Target, the sporulation protein YabP from a Bacillota bacterium (possibly one domain of it): MRGGNSDHNLTVVNREQVVVSGVAAVASFDDQEIVLETELGSLTIRGEELHIKQLDLDSGRFAVDGLVNALIYSGRTGRQASRGRSRGGFLDRLLR
Starting binder, a nanobody: QVQLVETGGGLVQPGGSLRLSCTASGFTFSTDYPTWYRQAPGKQRELVAVINPGTGTPNYTDSVRGRFTISRDNTKNMVYLQMNSLKPEDTAVYYCNVINNGSWGQGTQVTVSS

The two are predicted to dock like this:
């Protein structure tokens, strides 16, 4: 994402609405599964009768209504974690 | 280059109907997610409808659900938006696109007023 902060937020309201920021692209979309690309990895939204509420890739915003069954991140992380270490020089992290 | 041409807009009374058409060059709608957006004066461009190119399943924003229908004709590389039960708040410039493309056509003006 070009243009400063790559803030990514995920909000789930009542398991019936998902609002996402920091979206770079939509990899796939149907009424049971949506895959979004973010700088923090792919986000998969699984559900039933997912109805799009907003899609604005210029601002990186996405919103969908419907029954939410799962929210799954995959791919690389932009942050250091026990499995996806990334802090300055990630090689330094791996070497301990 | 990708070029998008929207046609079919016009002036219509509340409750009326219009059918918008979209032609594209530089890509095909059969492999991308066709979309319609609209932009009213002073507002941000907002999504109206999207269709899954594989399943043909459409999805609509709440403000138009039940009133608008997105469809396509892959043999002509065209996308359509049938707009029924038009309301003054539907007044906007309408744009077609595909879900990840960042280039826009000139759009077609739809004006709903009595």
């Amino acid at each position: 994402m070009r243009g400063g902060n790559s803030d990514h937020n995920l909000t789930v309201v009542n398991r019936e609405q998902v609002v996402v920021s920091g979206v770079a692209a939509v990899a796939s979309f149907d009424d049971q599964e949506i895959v979004l690309e973010t700088e923090l990895g792919s986000l998969t939204i699984r559900g039933e009768e997912l109805h799009i509420k907003q899609l604005d890739l210029d601002s990186g915003r996405f919103a969908v209504d419907g029954l939410v069954n799962a929210l799954i991140y995959s791919g690389r992380t932009g942050r250091q974690a026990s499995r996806g270490r990334s802090r300055g020089g990630f090689l330094d992290r791996l070497l301990r | 280059q990708v070029q998008l041409v929207e046609t079919g807009g016009g002036l219509v009374q509340p409750g009326g109907s219009l059918r918008l058409s979209c032609t594209a060059s530089g890509f095909t709608f059969s492999t991308d997610y066709p979309t319609w957006y609209r932009q009213a004066p002073g507002k941000q461009r907002e999504l109206v409808a999207v269709i899954n190119p594989g399943t043909g399943t459409p999805n609509y924003t709440d403000s138009v659900r039940g009133r608008f229908t997105i469809s396509r004709d892959n043999t002509k590389n065209m996308v359509y938006l049938q707009m029924n039960s038009l309301k003054p708040e539907d007044t906007a410039v309408y744009y077609c696109n595909v879900i990840n493309n960042g280039s826009w056509g000139q759009g077609t003006q739809v004006t709903v007023s009595s």

Both chains are numbered sequentially as shown, so the nanobody numbers follow no antibody scheme. No binding has been measured here: the structures, and every effect described below, are computed predictions.

The modelled site on the target combines strand residues A25 to D30, H51 to K53, L55 and D65 with loop residues R2, D31, L50, L57 and D58. It offers greasy side chains, backbone groups open to hydrogen bonding, and some charge around the edges. In the starting binder, Y33 in CDR1 lies against target S28 and F29. From CDR2, V50 touches F29, N52 hydrogen-bonds to its backbone, and N59 reaches F29, H51 and I52. From CDR3, I99 sits against V26 and L55, while N100 meets A25 and the backbone of V26. Framework residues L47 and R65 add contacts with I52 and L55, and with H51. Framework D62 lies near target D65, two like charges close together.

Each candidate below is built on the template, meaning the best design so far, and compared with it.

The first candidate carries N59Q/N100V. In the template, N59 in CDR2 touches target F29, H51 and I52, and its side chain hydrogen-bonds to the backbone of L50 and I52. N100 in CDR3 rests on A25 and hydrogen-bonds to the backbone of V26. Note on N59Q/N100V: predicted binding goes down, by a wide margin, and the template stays. Neither new side chain gets a reliable placement. Q59 keeps the amide but is longer, and V100 cannot hydrogen-bond through its side chain; either change could be to blame, and the pair cannot separate them.

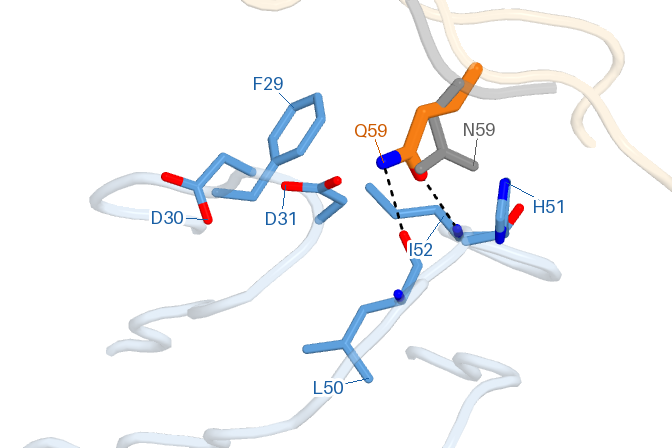
N59Q on the binder, with target residues F29, D30, D31, L50, H51 and I52; the old side chain is gray, the new one orange and the target blue. The close-ups each come from a single predicted structure, whose polar contacts are dashed; the description keeps to bonds found in a majority of the models.

Next comes Y33L in CDR1. Y33 lies against target S28 and F29, and its side chain hydrogen-bonds to the backbone of F29. With Y33L in place, binding to the target is predicted to be weaker than for the template, which is kept. The model finds no dependable position for L33. Leucine is greasy, but it has neither an aromatic ring nor a hydroxyl, which probably costs it both kinds of contact.

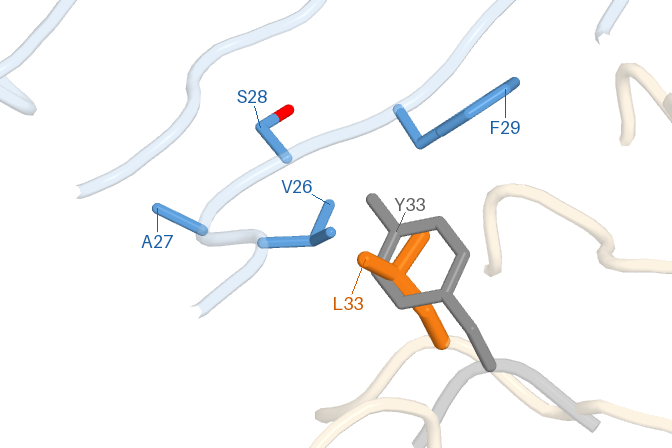
Y33L on the binder, with target residues V26, A27, S28 and F29.

The next candidate pairs V50Y with I99Y. V50, in CDR2, touches target F29; I99, in CDR3, sits against V26 and L55. In our computational screen, V50Y/I99Y is predicted to weaken binding greatly, so the template is unchanged. Neither tyrosine is placed with confidence. Both are much larger than the residues they replace, so crowding is a plausible cause, though the share of each mutation is unknown.

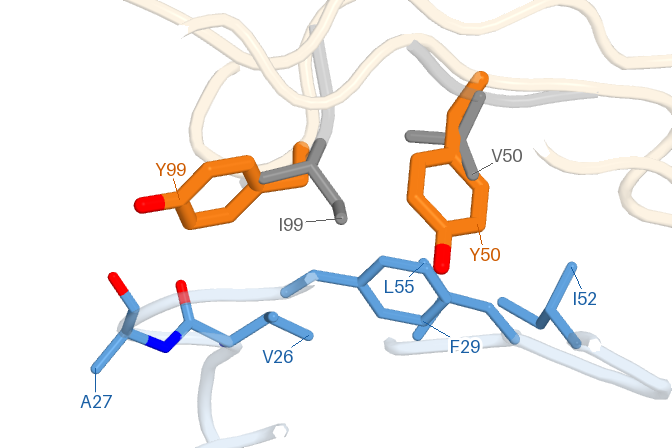
V50Y and I99Y laid onto the pose of the earlier design, with target residues V26, A27, F29, I52 and L55.

I99L tests a subtler change at the same CDR3 position, where isoleucine touches target V26 and L55. I99L likely disfavors complex formation: the predicted loss is plain, and I99 remains in the template. L99 still meets V26 but no longer L55. Leucine is as greasy as isoleucine and similar in size, so the difference in side-chain shape may be what matters.

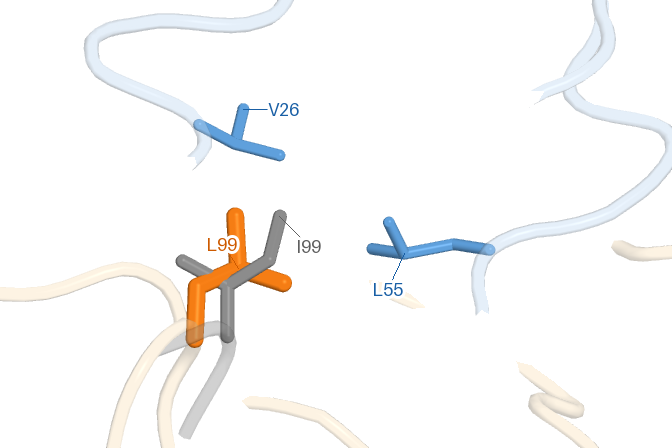
I99L on the binder, with target residues V26 and L55.

N100M changes the neighboring CDR3 residue alone. N100 rests on target A25, and its side chain hydrogen-bonds to the backbone of V26. Note on N100M: predicted binding goes down sharply, and N100 is retained. M100 has no trustworthy position in the model. Methionine brings grease but no good replacement for the polar amide, so the lost hydrogen bond is a likely reason.

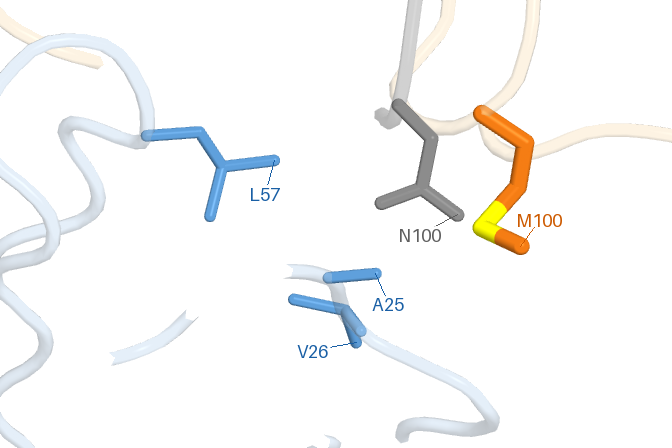
N100M laid onto the pose of the earlier design, with target residues A25, V26 and L57.

One position further along CDR3, the mutation is N101G. N101 has no steady contact with the target. With N101G in place, binding to the target is predicted to be stronger than for the previous template, so G101 is carried forward. Glycine makes no steady contact either, and framework R65 even loses its hydrogen bond to target H51. The contacts therefore do not explain the gain.

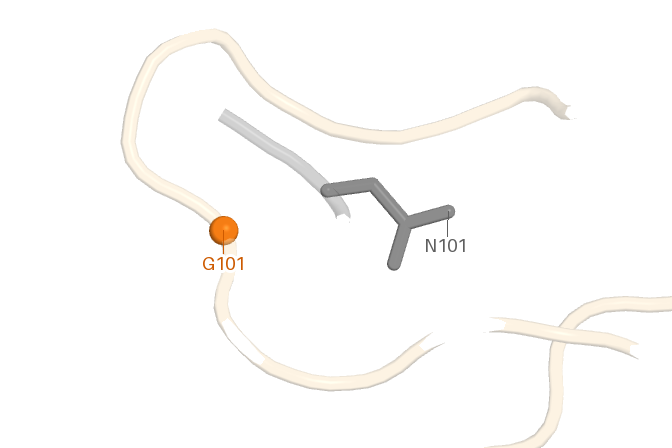
N101G on the binder, with no target residue close enough to be drawn.

On the template that now contains G101, Y33I returns to CDR1. Y33 still touches target S28 and F29 and hydrogen-bonds to the backbone of F29. In our computational screen, Y33I is predicted to weaken binding by a large amount, and the template holds. I33 has no well-defined place in the model. Like leucine, isoleucine is greasy but offers no ring and no hydroxyl.

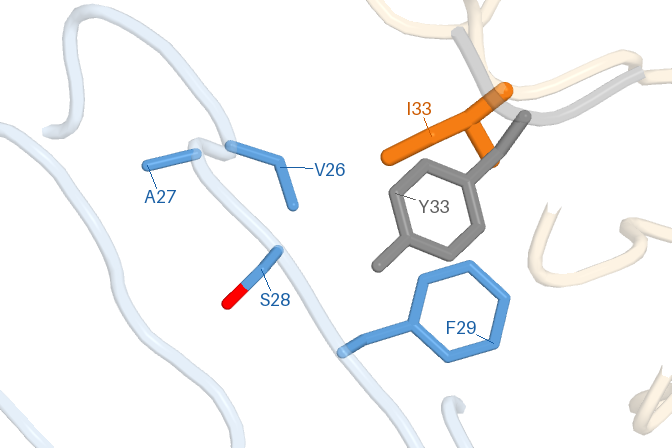
Y33I on the binder, with target residues V26, A27, S28 and F29.

Y33N puts a polar side chain at the same spot, replacing the tyrosine that meets target S28 and F29. Y33N likely disfavors complex formation, with a large predicted drop, and Y33 stays. The position of N33 is uncertain. Asparagine can hydrogen-bond, but it is small and not aromatic, so it probably cannot replace the tyrosine's contact with F29.

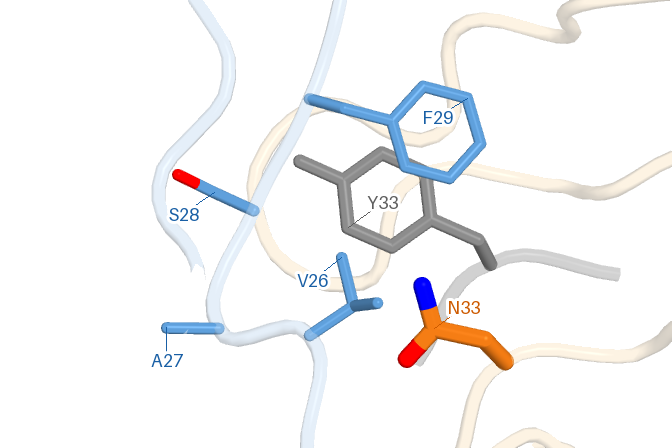
Y33N on the binder, with target residues V26, A27, S28 and F29.

D32E/G102D changes two residues, one in CDR1 and one in CDR3, neither of which has a steady contact with the target. Note on D32E/G102D: predicted binding goes up, and both mutations join G101 in the template. E32 and D102 make no steady contacts of their own. D32E preserves a negative charge and G102D adds one, but the contacts do not show why this helps, or which mutation matters.

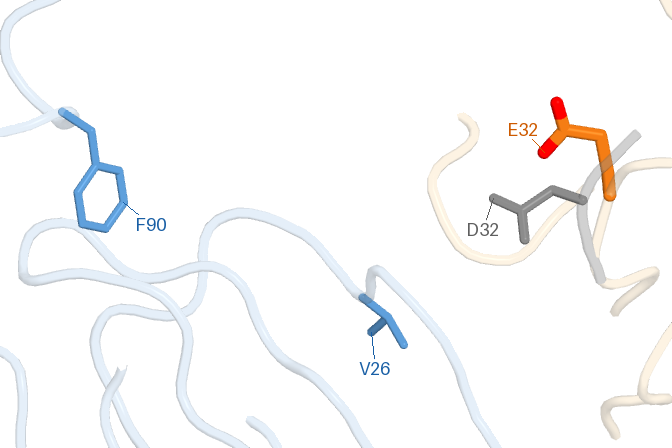
D32E on the binder, with target residues V26 and F90.

The next candidate is F29L/Y33F, both in CDR1. The binder's own F29 has no steady target contact, whereas Y33 lies against target S28 and F29 and hydrogen-bonds to the backbone of target F29. With F29L/Y33F in place, binding to the target is predicted to be far weaker than for the template, which stands. F33 still rests on S28 and F29, but without a hydroxyl it cannot make the hydrogen bond. That loss may contribute, though F29L could matter too.

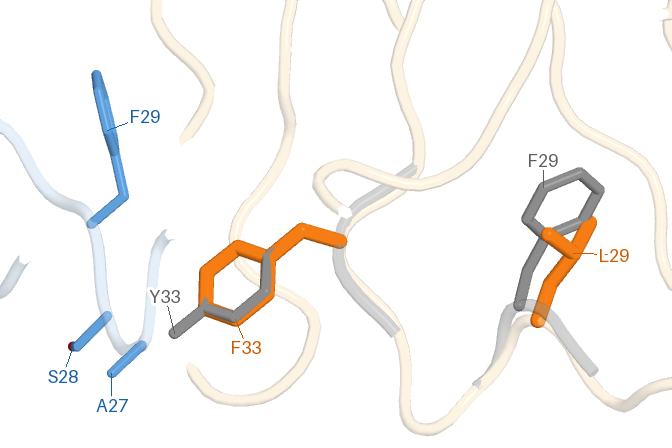
F29L and Y33F, with the old binder laid onto the new pose and target residues A27, S28 and F29.

Y33N/I99E alters CDR1 and CDR3 together. Y33 meets target S28 and F29, with its hydrogen bond to the F29 backbone, and I99 sits against V26 and L55. In our computational screen, Y33N/I99E is predicted to weaken binding severely, leaving the template as it is. Neither new residue is placed reliably. A charged glutamate is a poor match for the greasy V26 and L55, but Y33N already does large predicted harm alone, so the added cost of I99E is unclear.

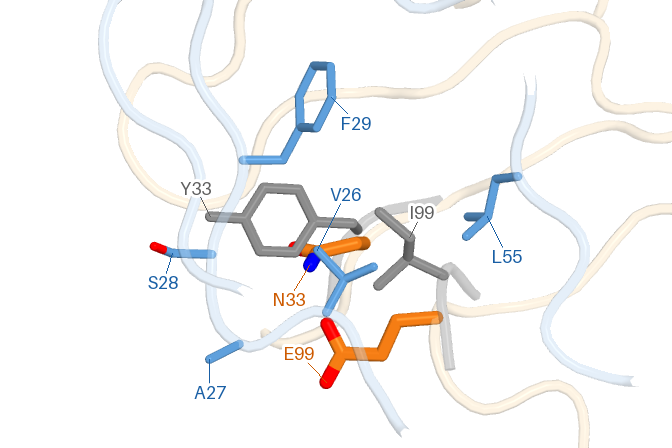
Y33N and I99E laid onto the pose of the earlier design, with target residues V26, A27, S28, F29 and L55.

Y33I is now tried again, this time beside E32 and with D102 present. The tyrosine's contacts with target S28 and F29 are the same as before. Y33I likely disfavors complex formation here too, again by a large predicted margin, and Y33 remains. I33 still lacks a dependable position. The newer background does not appear to compensate for losing the ring and hydroxyl.

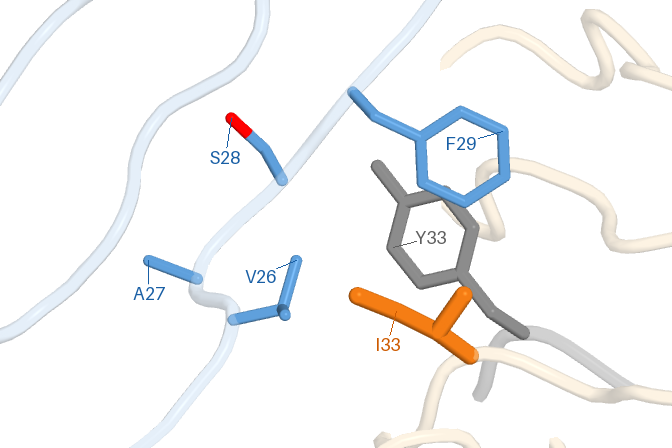
Y33I on the updated binder, with target residues V26, A27, S28 and F29.

N52S shortens a polar side chain in CDR2. N52 hydrogen-bonds to the backbone of target F29. Note on N52S: predicted binding stays put, so the template keeps N52. S52 has only a faint contact with F29, and the pose shifts. Framework Y37 gains a hydrogen bond to the backbone of L55, while L47 loses its contact with L55. These changes may roughly cancel out.

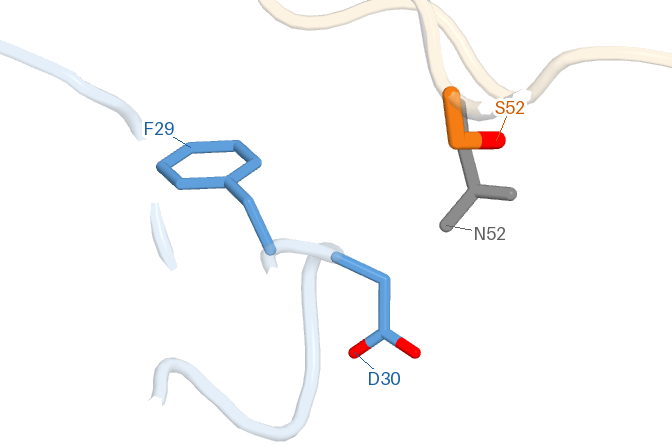
N52S on the binder, with target residues F29 and D30.

N59G/I99A trims two contact residues. N59 touches target F29, H51 and I52 and hydrogen-bonds to the backbone of L50 and I52; I99 sits against V26 and L55. With N59G/I99A in place, binding to the target is predicted to be far weaker than for the template, which is retained. Neither position is modelled with confidence. Glycine has no side chain to hydrogen-bond and alanine offers little greasy surface, so both may contribute, in unknown proportion.

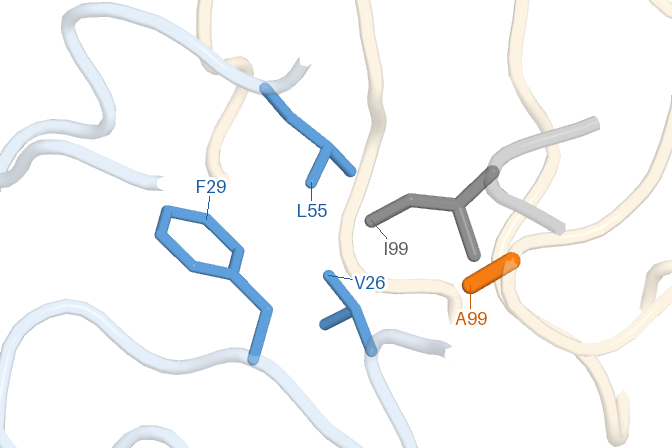
I99A on the binder, with target residues V26, F29 and L55.

T57N changes a CDR2 residue with no steady contact with the target. In our computational screen, T57N is predicted to strengthen binding, and N57 enters the template alongside E32, G101 and D102. N57 hydrogen-bonds to target D30, and the pose shifts. The new polar contact with an acidic residue is a reasonable explanation, though the shift may also play a part.

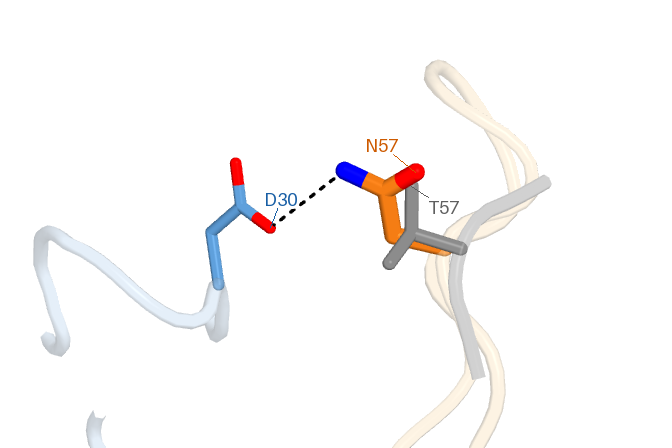
T57N on the binder, with target residue D30.

T55P/G101A pairs a CDR2 mutation with one in CDR3. T55 only grazes target D30, while the backbone of G101 hydrogen-bonds to R2. T55P/G101A likely disfavors complex formation, with a large predicted loss, and the template keeps T55 and G101. P55 has no steady contact, and A101 trades the R2 hydrogen bond for a slight touch on L57. Losing that bond may hurt, but the two mutations cannot be told apart.

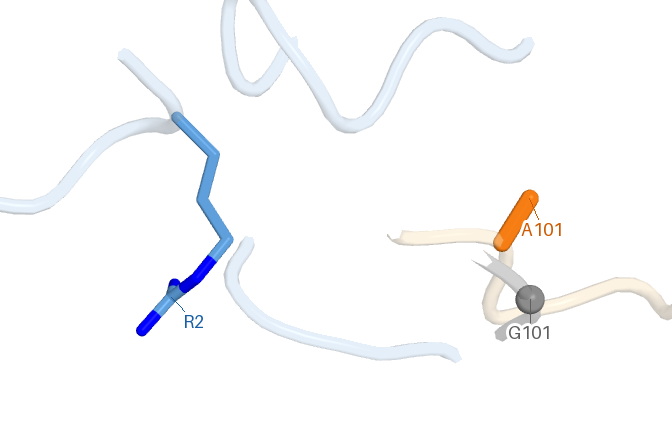
G101A on the binder, with target residue R2.

N59V tests the CDR2 asparagine alone. N59 touches target F29, H51 and I52, and its side chain hydrogen-bonds to the backbone of L50 and I52. Note on N59V: predicted binding goes down by a wide margin, and N59 is kept. V59 is placed, but against F29, D30 and D31. Valine's side chain cannot hydrogen-bond, so both backbone bonds are gone, which probably explains much of the loss.

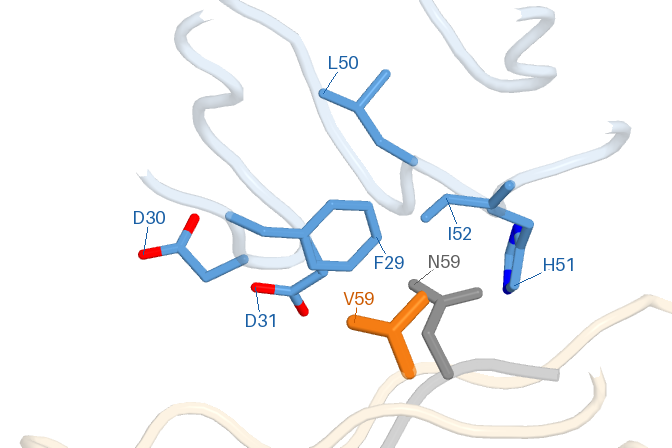
N59V on the binder, with target residues F29, D30, D31, L50, H51 and I52.

The overall best design is therefore the template carrying D32E, T57N, N101G and G102D, predicted to bind far more strongly than the starting binder: QVQLVETGGGLVQPGGSLRLSCTASGFTFSTEYPTWYRQAPGKQRELVAVINPGTGNPNYTDSVRGRFTISRDNTKNMVYLQMNSLKPEDTAVYYCNVINGDSWGQGTQVTVSS

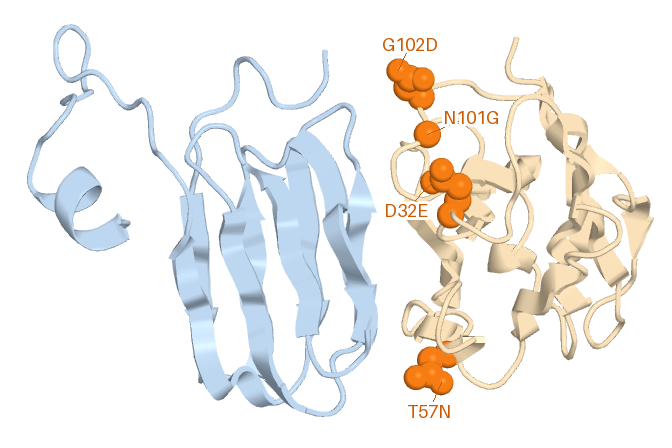
The whole final complex, with the target in pale blue, the binder in pale orange and the side chains that differ from the start shown as orange spheres.

What does this target want from a binder? The predictions favor a few well-matched side chains around target F29 and the strands beside it. At position 33 they favor tyrosine, which pairs an aromatic ring with a hydroxyl: leucine, isoleucine and asparagine all lose ground alone, and phenylalanine does so alongside F29L. At position 59 they favor asparagine, whose side chain bonds to the backbone of L50 and I52. Valine fails there alone, while glutamine and glycine fail only in pairs. Position 100 also favors asparagine, for the backbone of V26; methionine fails alone, and valine in a pair.

Position 99 favors isoleucine against V26 and L55. Even leucine costs binding, and the larger, smaller and charged replacements fare badly in pairs, where blame is shared. Position 52 looks more tolerant, since serine is predicted to do about as well as asparagine. N57 seems useful for its hydrogen bond to D30. Glycine at 101 is favored over asparagine, and its backbone reaches R2 in the final model, but the reason for the original gain remains open, as it does for E32 and D102.

The predictions advise against giving up side-chain hydrogen bonds at 33, 59 and 100 for grease alone, and against disturbing the snug greasy contact at 99. Binder D62, still close to the like-charged target D65, is an untested weak point.